# Nanobody variants against a Naegleria ADF-H domain protein

This site on an ADF-H domain-containing protein from Naegleria presented a largely polar, acidic surface, spread over helices, strands and loops. Carboxylates are costly to take out of water, so a binder covering them has to supply hydrogen bonds or positive charges in return.

Target sequence, possibly one domain of the protein: MMLQTHVDDSILQAFTSMKMGKGSYKDHKMLVLAMNENALHIDEELSNASSLEALAEQLPMDHTRYICYHLHFEKPASSSLPDTASEGLRSKIIFIVWCPSKVSVKEKFQVAATSKTVKDKLNGIFVTHHASSKSDLEEGPMIERCLAIMK

Starting nanobody: EVQLLESGGGEVQPGGSLRLSCAASGFTFNSDVMSWYRQAPGKQREWVSTITTKGTANYAESVKGRFTISRDNAKNTLYLQMSSLRAEDTAVYYCAKRRMYAVRSYNRDDDLYWGQGTLVTVKP

Backbone model:
Amino acid sequence: MMLQTHVDDSILQAFTSMKMGKGSYKDHKMLVLAMNENALHIDEELSNASSLEALAEQLPMDHTRYICYHLHFEKPASSSLPDTASEGLRSKIIFIVWCPSKVSVKEKFQVAATSKTVKDKLNGIFVTHHASSKSDLEEGPMIERCLAIMK
Amino acid sequence: EVQLLESGGGEVQPGGSLRLSCAASGFTFNSDVMSWYRQAPGKQREWVSTITTKGTANYAESVKGRFTISRDNAKNTLYLQMSSLRAEDTAVYYCAKRRMYAVRSYNRDDDLYWGQGTLVTVKP
Repeated sequence: MMLQTHVDDSILQAFTSMKMGKGSYKDHKMLVLAMNENALHIDEELSNASSLEALAEQLPMDHTRYICYHLHFEKPASSSLPDTASEGLRSKIIFIVWCPSKVSVKEKFQVAATSKTVKDKLNGIFVTHHASSKSDLEEGPMIERCLAIMK
Repeated sequence: EVQLLESGGGEVQPGGSLRLSCAASGFTFNSDVMSWYRQAPGKQREWVSTITTKGTANYAESVKGRFTISRDNAKNTLYLQMSSLRAEDTAVYYCAKRRMYAVRSYNRDDDLYWGQGTLVTVKP
């Protein structure tokens, strides 16, 4: 049994497609990964969710999911810069770690290592966001965090 | 007990249409996200389409523009309207709902309740 999480090349290809807007995942808002033993697999159904609200309807309450979410938002003008120099539409990939309270202790202990492996393999993740309930899957707090970092 | 019973399969010529139905019982249908899956001979079961509780529909790339998922919450029935059918659409079609609590680590077959399926054959 392997002790490290395996990330298949198909996951890298799907992530790059979503990030670059080219290929089979170009129109996806998210890439959702599920752990099976020590390997991550694409959850195709959840990856095709049209919004975080739709995703929240389908997320398991007793297992983790690792979500690469393509967040789109407006960046307001910075008070320390010319009006139009820093404002406009932005997109960022948010890494959402879904780990609700009913996830087993064993699976909870694997979250840190699994998250590190995903972030090491998938270039372009801007921030990590932890979610344990449906209320943690709202764009507002994610946007606020992105804006704070981009200052 | 969750029960899903698919019907409406049959033989059809290429370019033809079929409408599949799924009668659901044993759970609160209007509060659950519903899906269609299919399995062609010798292949793994693959996702086809999903409809949320609010009626938002999503489709696998291979069926976009040709298939329409819908639900009738008053009749506890899920539908799949298939048009412009191709030989590669030949498969057993399954109505499915996701379990709220998976038994083990992720496994597509373990995460879903499914029916017995209905066979769709598109003649060559």

All structures and changes in binding were computed, not measured. Numbering runs sequentially along each chain and follows no antibody scheme.

In the starting design, the first baseline, binder Ser35, Tyr37, Thr50 and Arg98 surrounded target Glu45. The binding loops CDR1 and CDR2 met the helix bearing target Glu57, while CDR3 ran along the target loop from Met61 to His63. Each variant was made from the baseline, the best design up to that point, and compared with it.

1. The model said that asparagine in place of Ala102, with tyrosine in place of Ser105, weakened the interface. In CDR3, Ala102 had made backbone hydrogen bonds to target Asp62 and His63, while Ser105 only grazed the surface. The variant could not be placed reliably. Larger side chains may have crowded the loop, but neither replacement could be blamed alone.

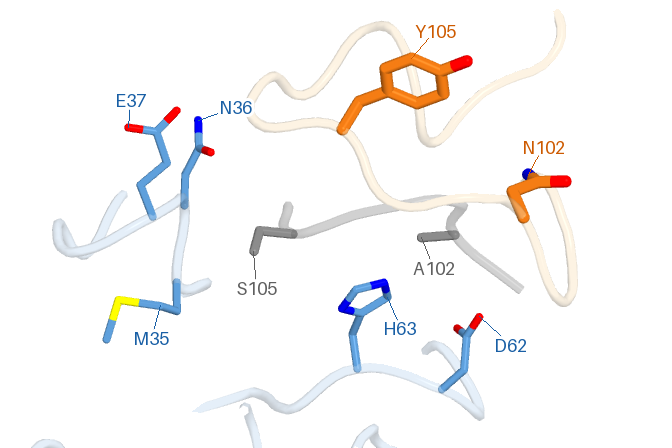
Asparagine in place of Ala102 and tyrosine in place of Ser105, laid onto the earlier pose near target Asn36, Asp62 and His63, with old side chains gray, new ones orange and target residues blue. Each close-up shows one of several predicted models, with close polar atoms joined by dashes; the text goes by what most predictions agree on, which may be fewer bonds.

2. Proline in place of Val33, serine in place of Thr53 and asparagine in place of Leu112 probably made a better binder, by prediction. Pro33 in CDR1 rested on target Glu57 and Gln58 as valine had. Ser53 in CDR2 kept the hydrogen bonding to target Glu57 but lost the packing, and CDR3 position 112 remained peripheral. Binder Asp111 also came near the like charge of target Asp43. These contacts did not explain the gain. All three replacements were carried forward.

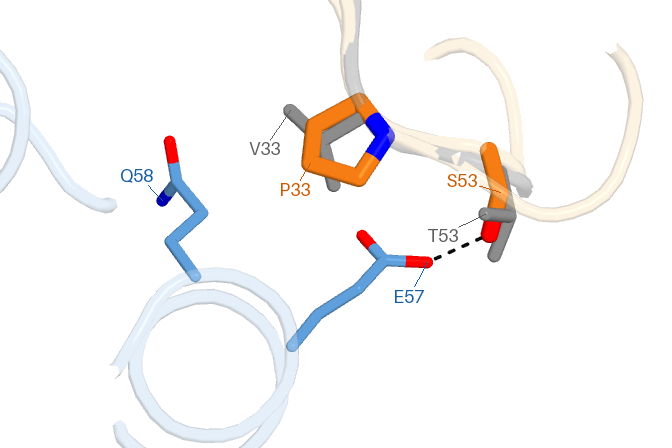
Proline in place of Val33 and serine in place of Thr53, beside target Glu57 and Gln58.

3. In the calculations, glycine in place of Val103 appeared to boost binding greatly. Valine had made no steady contact from this CDR3 position, whereas glycine formed backbone hydrogen bonds to target Asp62 and His63. Lacking a side chain, glycine can adopt conformations that valine resists, which probably let the main chain settle against the target loop. Binder Tyr106 lost its packing on target Arg65. Gly103 joined the baseline.

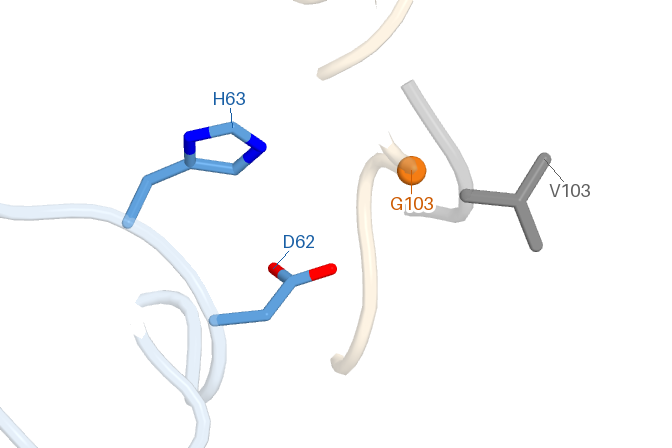
Glycine in place of Val103, beside target Asp62 and His63.

4. One would expect the variant with glutamate in place of Gly103 and phenylalanine in place of Tyr106 to bind far more weakly. Position 103 lost its backbone hydrogen bonds and brought a negative charge to an acidic region. Phe106 traded packing on target Asn36 for a backbone hydrogen bond to it, and lay against target Ala34, His41 and Asp43. Losing glycine seemed the likelier cause, though it was not isolated.

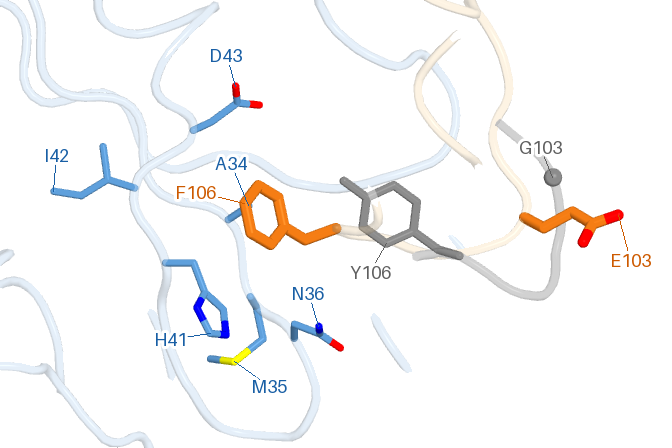
Phenylalanine in place of Tyr106 and glutamate in place of Gly103, with the old binder laid onto the new pose near target Ala34, Asn36, His41 and Asp43.

5. For arginine in place of Thr50, serine in place of Tyr101 and glycine in place of Ala102, predicted binding was sharply down. Thr50 in CDR2 had hydrogen-bonded to target Glu45. In CDR3, Tyr101 had covered target Met61, Asp62 and Lys102, and the binder's Ala102 backbone had bonded to that aspartate. No dependable pose emerged. Despite its favorable charge, arginine may have been too long for the space around target Glu45.

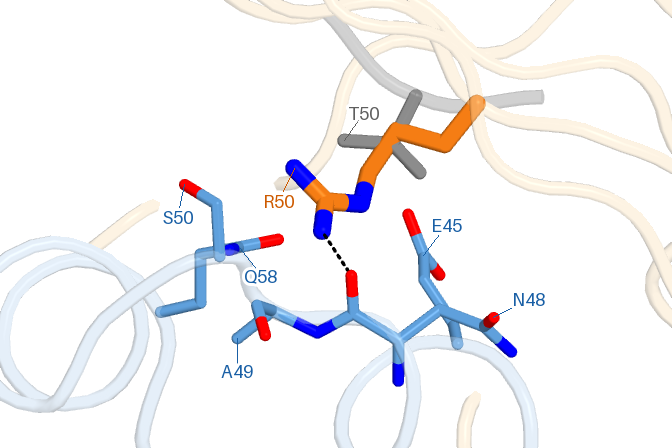
Arginine in place of Thr50, near target Glu45, Asn48 and Gln58.

6. Relative to the baseline, asparagine in place of Thr50 and tyrosine in place of Asp111 made the modelled interaction stronger. Binder Asn50 kept the hydrogen bond to target Glu45, packed against it and also bonded to target Gln58. In CDR3, Tyr111 gave up a salt bridge with target Arg65, but hydrogen-bonded to target His41 and lay against target Asp43, where aspartate had faced a like charge. The amide's reach or the relief of repulsion could have helped. Both replacements were kept.

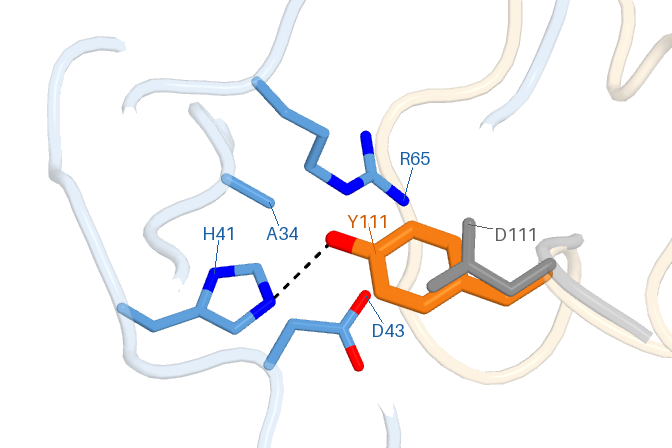
Tyrosine in place of Asp111, among target Ala34, His41, Asp43 and Arg65.

7. According to the model, valine in place of Tyr106 left the interface about as strong. The ring had touched target Asn36 and His63. Valine retained the asparagine contact, and the backbone of binder Ser105 picked up a hydrogen bond to the histidine. An aromatic side chain therefore seemed unnecessary here. The baseline kept Tyr106.

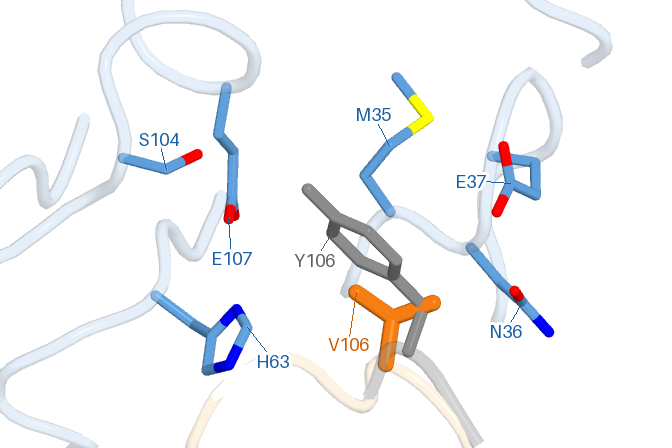
Valine in place of Tyr106, near target Met35, Asn36 and His63.

8. Tyrosine in place of Pro33, with histidine in place of Tyr101, was predicted to give what was probably a far worse binder. Pro33 had sat against target Glu57 and Gln58, and binder Tyr101 against target Met61, Asp62 and Lys102. The variant's position was too uncertain to assign new contacts. A bulky ring at position 33 might have obstructed the target helix, but the histidine could also have contributed.

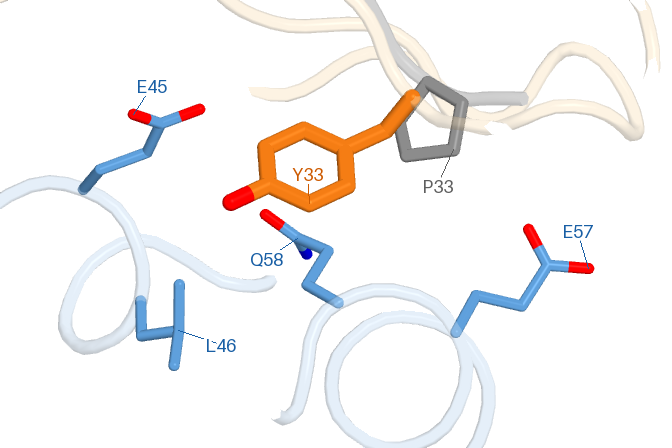
Tyrosine in place of Pro33, near target Leu46, Glu57 and Gln58.

9. Serine in place of Asn50 appeared neutral in the calculations. It still hydrogen-bonded to and packed on target Glu45, but no longer reached target Gln58. Elsewhere, binder Asn58 bonded to the backbone of target Asn48, and the binder's Ser105 backbone to target His63. The lost bond was apparently dispensable or compensated, with a small polar partner for the glutamate sufficing. Asn50 stayed.

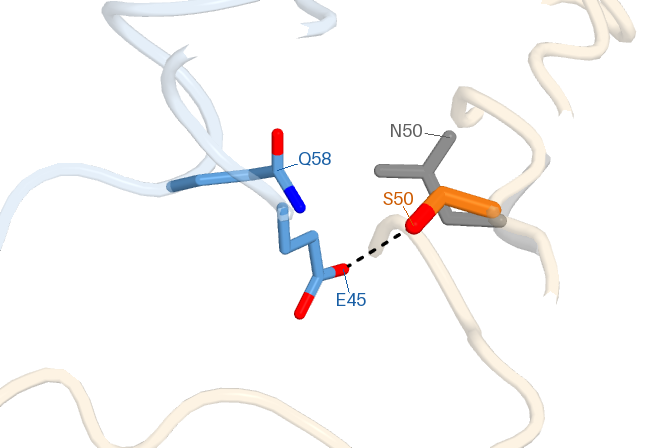
Serine in place of Asn50, beside target Glu45 and Gln58.

10. With threonine in place of Ser35, glutamine in place of Lys54 and methionine in place of Tyr101, one would expect much weaker binding. Ser35 in CDR1 had hydrogen-bonded to target Glu45, Lys54 in CDR2 had formed a salt bridge with target Glu53, and binder Tyr101 had supplied loop packing. No trustworthy pose was found. Removing a positive charge or adding a methyl group in tight quarters could each have hurt, but the causes could not be separated.

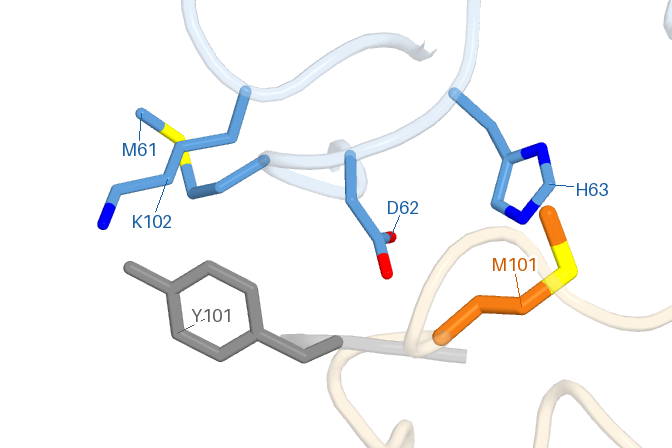
Methionine in place of Tyr101, laid onto the earlier pose near target Met61, Asp62 and Lys102.

11. The prediction for serine in place of Gly103 and threonine in place of Tyr111 was that binding went down. Ser103 lost the backbone bonds to target Asp62 and His63, although binder Arg104 gained one to the histidine. Thr111 made no lasting contact, binder Arg108 left target His41, and binder Tyr106 shifted onto target Ala34 and His41. Even a small side chain at 103 may have rearranged CDR3, though the threonine could have shared responsibility.

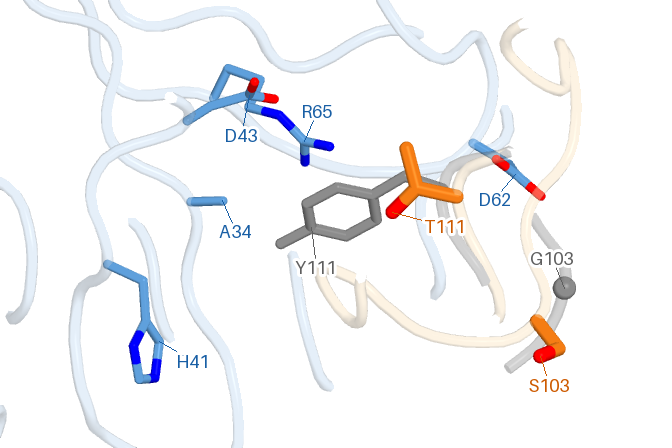
Threonine in place of Tyr111 and serine in place of Gly103, near target His41, Asp43 and Asp62.

12. Against the baseline, aspartate in place of Tyr111 made the computed interaction neither clearly stronger nor weaker. This reversal exchanged tyrosine's contacts with target His41 and Asp43 for the salt bridge to target Arg65, along with the nearby like charge. Binder Ser53 also lost its backbone bond to target Glu57. The even trade suggested that Asn50 mattered more to the gain in variant 6. Tyr111 was retained.

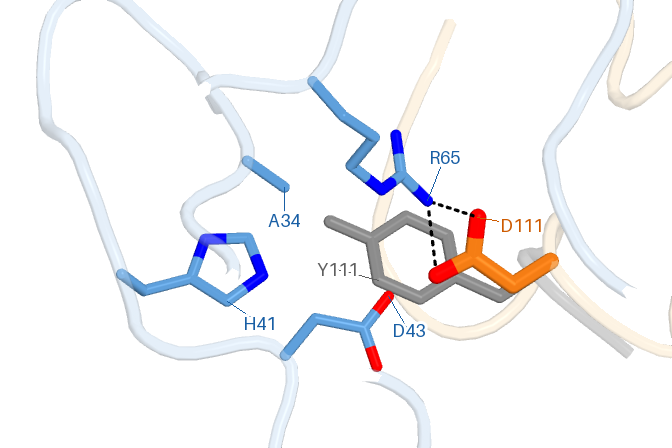
Aspartate in place of Tyr111, among target His41, Asp43 and Arg65.

13. The model indicated that leucine in place of Asn58, with threonine in place of Gly103, severely weakened the interface. Asn58 in CDR2 had only brushed target Asn48 and Ser50, whereas binder Gly103 had bonded to the target loop. The variant had no reliable pose. Threonine branches close to the backbone, as valine does, so it plausibly disturbed the loop's fit, though a cost from leucine could not be excluded.

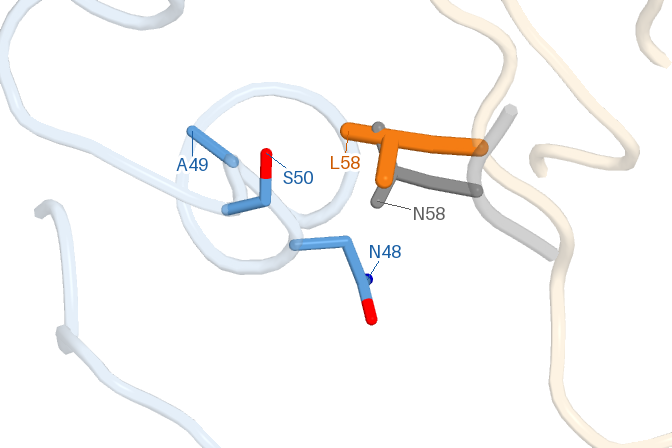
Leucine in place of Asn58, beside target Asn48, Ala49 and Ser50.

14. Serine in place of Tyr101 and proline in place of Ser105 were, as modelled, probably a neutral change. Ser101 gave up the packing on target Met61, Asp62 and Lys102, and binder Pro105 made no stable contact. Target Asn36 lost its contact with binder Tyr106 but gained a hydrogen bond from binder Tyr111. The ring at 101 thus looked dispensable, pointing suspicion toward the other replacements in variants 5, 8 and 10. The baseline was unchanged.

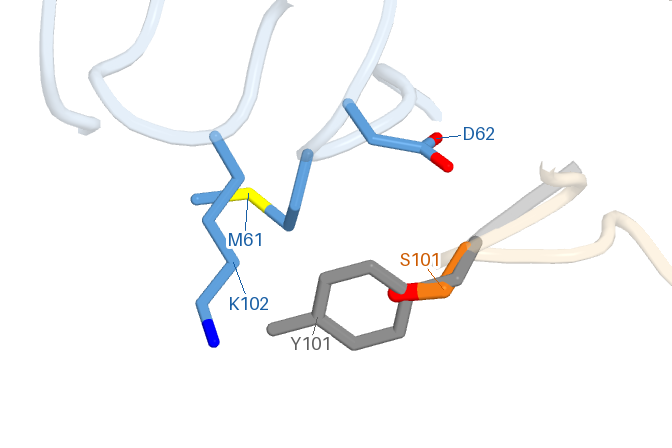
Serine in place of Tyr101, beside target Met61, Asp62 and Lys102.

15. In the calculations, asparagine in place of Arg98 and aspartate in place of Tyr106 appeared to compromise binding badly. From CDR3, Arg98 had formed salt bridges with target Asp43 and Glu45 and lain along target Leu46 and Gln58, despite the nearby positive charge of target Arg65. New contacts could not be established. Removing that arginine while adding a carboxylate at 106 probably suited the acidic surface poorly.

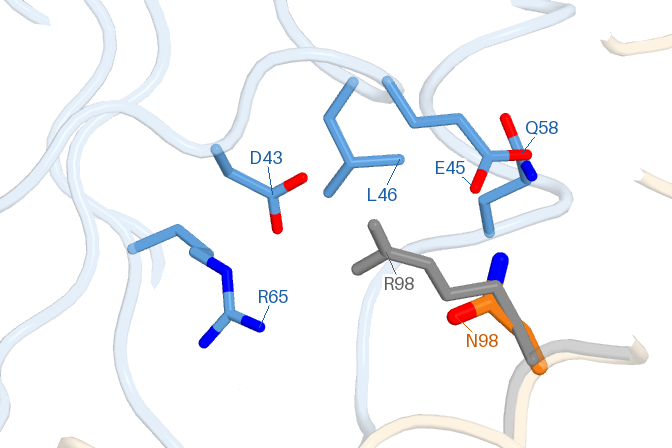
Asparagine in place of Arg98, laid onto the earlier pose near target Asp43, Glu45 and Arg65.

16. One would expect leucine in place of Ser105, serine in place of Arg108 and glutamine in place of Tyr111 to loosen binding. Position 105 remained marginal. Binder Arg108 and Tyr111 had both engaged target His41; afterward, Ser108 merely skimmed target Asn36, and binder Gln111 hydrogen-bonded to target Arg65. Releasing the histidine and shedding a positive charge may together have accounted for the decline.

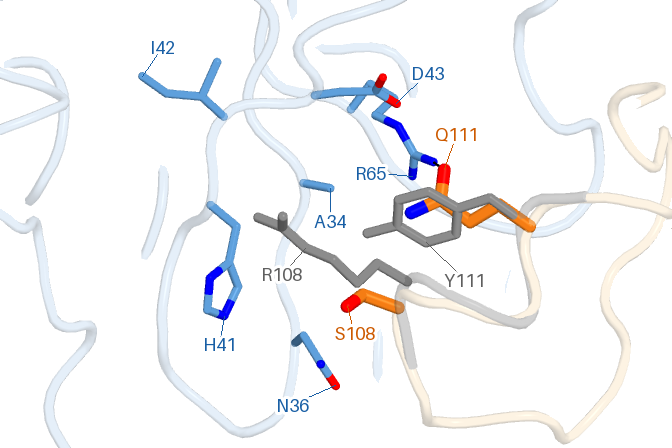
Glutamine in place of Tyr111 and serine in place of Arg108, near target Asn36, His41, Asp43 and Arg65.

17. For alanine in place of Tyr106, predicted binding was essentially flat. Packing on target Asn36 and His63 dwindled to glancing contact, while the backbone of binder Ser105 again bonded to the histidine. As with valine, the loop seemed able to make up for a smaller side chain. The replacement was not carried forward.

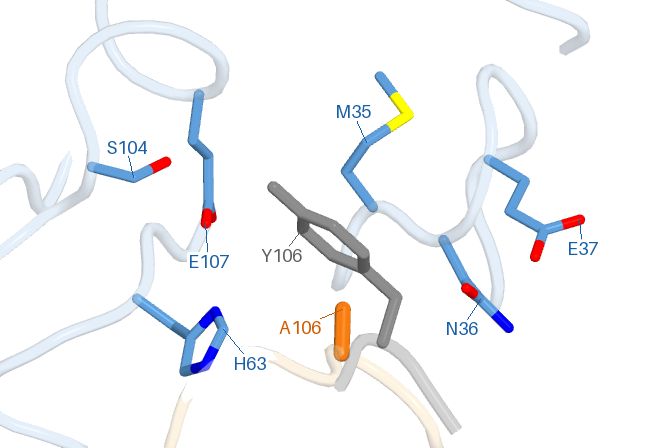
Alanine in place of Tyr106, near target Met35, Asn36 and His63.

18. Relative to the baseline, threonine in place of Arg98, tryptophan in place of Ser105 and arginine in place of Tyr106 made the predicted interaction far weaker. The model settled on no convincing pose. Threonine could not reproduce the salt bridges to target Asp43 and Glu45, and an arginine elsewhere in CDR3 brought no rescue. The placement of the charge probably mattered, although tryptophan's bulk might also have interfered.

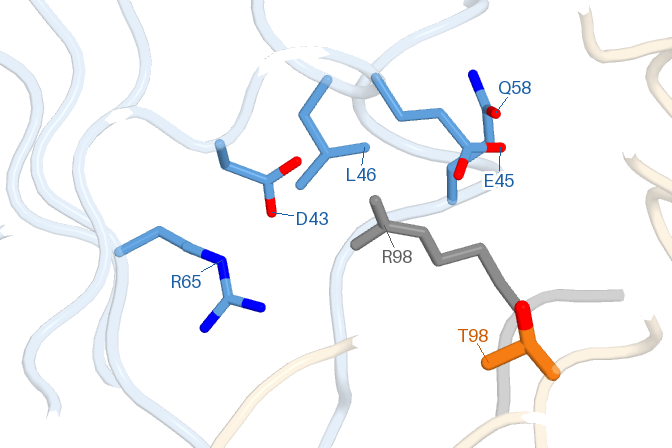
Threonine in place of Arg98, near target Asp43, Glu45, Leu46 and Gln58.

The best design overall was variant 6, which was predicted to bind far better than the start and had a confidently modelled interface. It differed from the start by carrying Pro33, Asn50, Ser53, Gly103, Tyr111 and Asn112.

Final nanobody: EVQLLESGGGEVQPGGSLRLSCAASGFTFNSDPMSWYRQAPGKQREWVSNITSKGTANYAESVKGRFTISRDNAKNTLYLQMSSLRAEDTAVYYCAKRRMYAGRSYNRDDYNYWGQGTLVTVKP

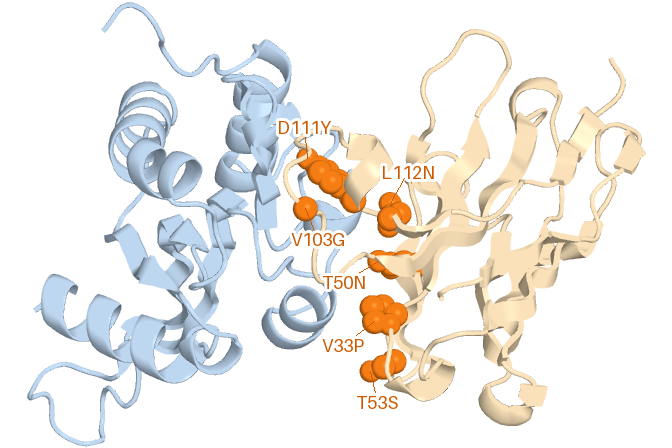
The whole final complex, with the target pale blue, the binder pale orange and the side chains that differ from the start as orange spheres.

The predictions favored a CDR3 whose main chain lay against the target loop from Met61 to His63, bonding through binder Met100, Ala102 and Gly103. Glycine at 103 was the clearest preference: it gave a large predicted gain alone, and every variant that replaced it fared worse, albeit with other replacements present.

They also favored polar partners around target Glu45: binder Ser35 and Tyr37, asparagine or serine at 50, and Arg98, which reached target Asp43 as well, with framework Trp47 packed alongside. At the target helix, the best design used compact Pro33 and Ser53, and paired binder Lys54 with target Glu53. Support for these choices came mostly from contacts and combined replacements. There was more freedom at binder position 101, which accepted serine, at 106, which accepted valine or alanine, and at 111, where tyrosine and aspartate were comparable. On the same partly confounded evidence, the predictions argued against a side chain at 103, bulk at 33 or 50, loss of the positive charge at 54 or 98, and giving up the contacts of 108 and 111 together.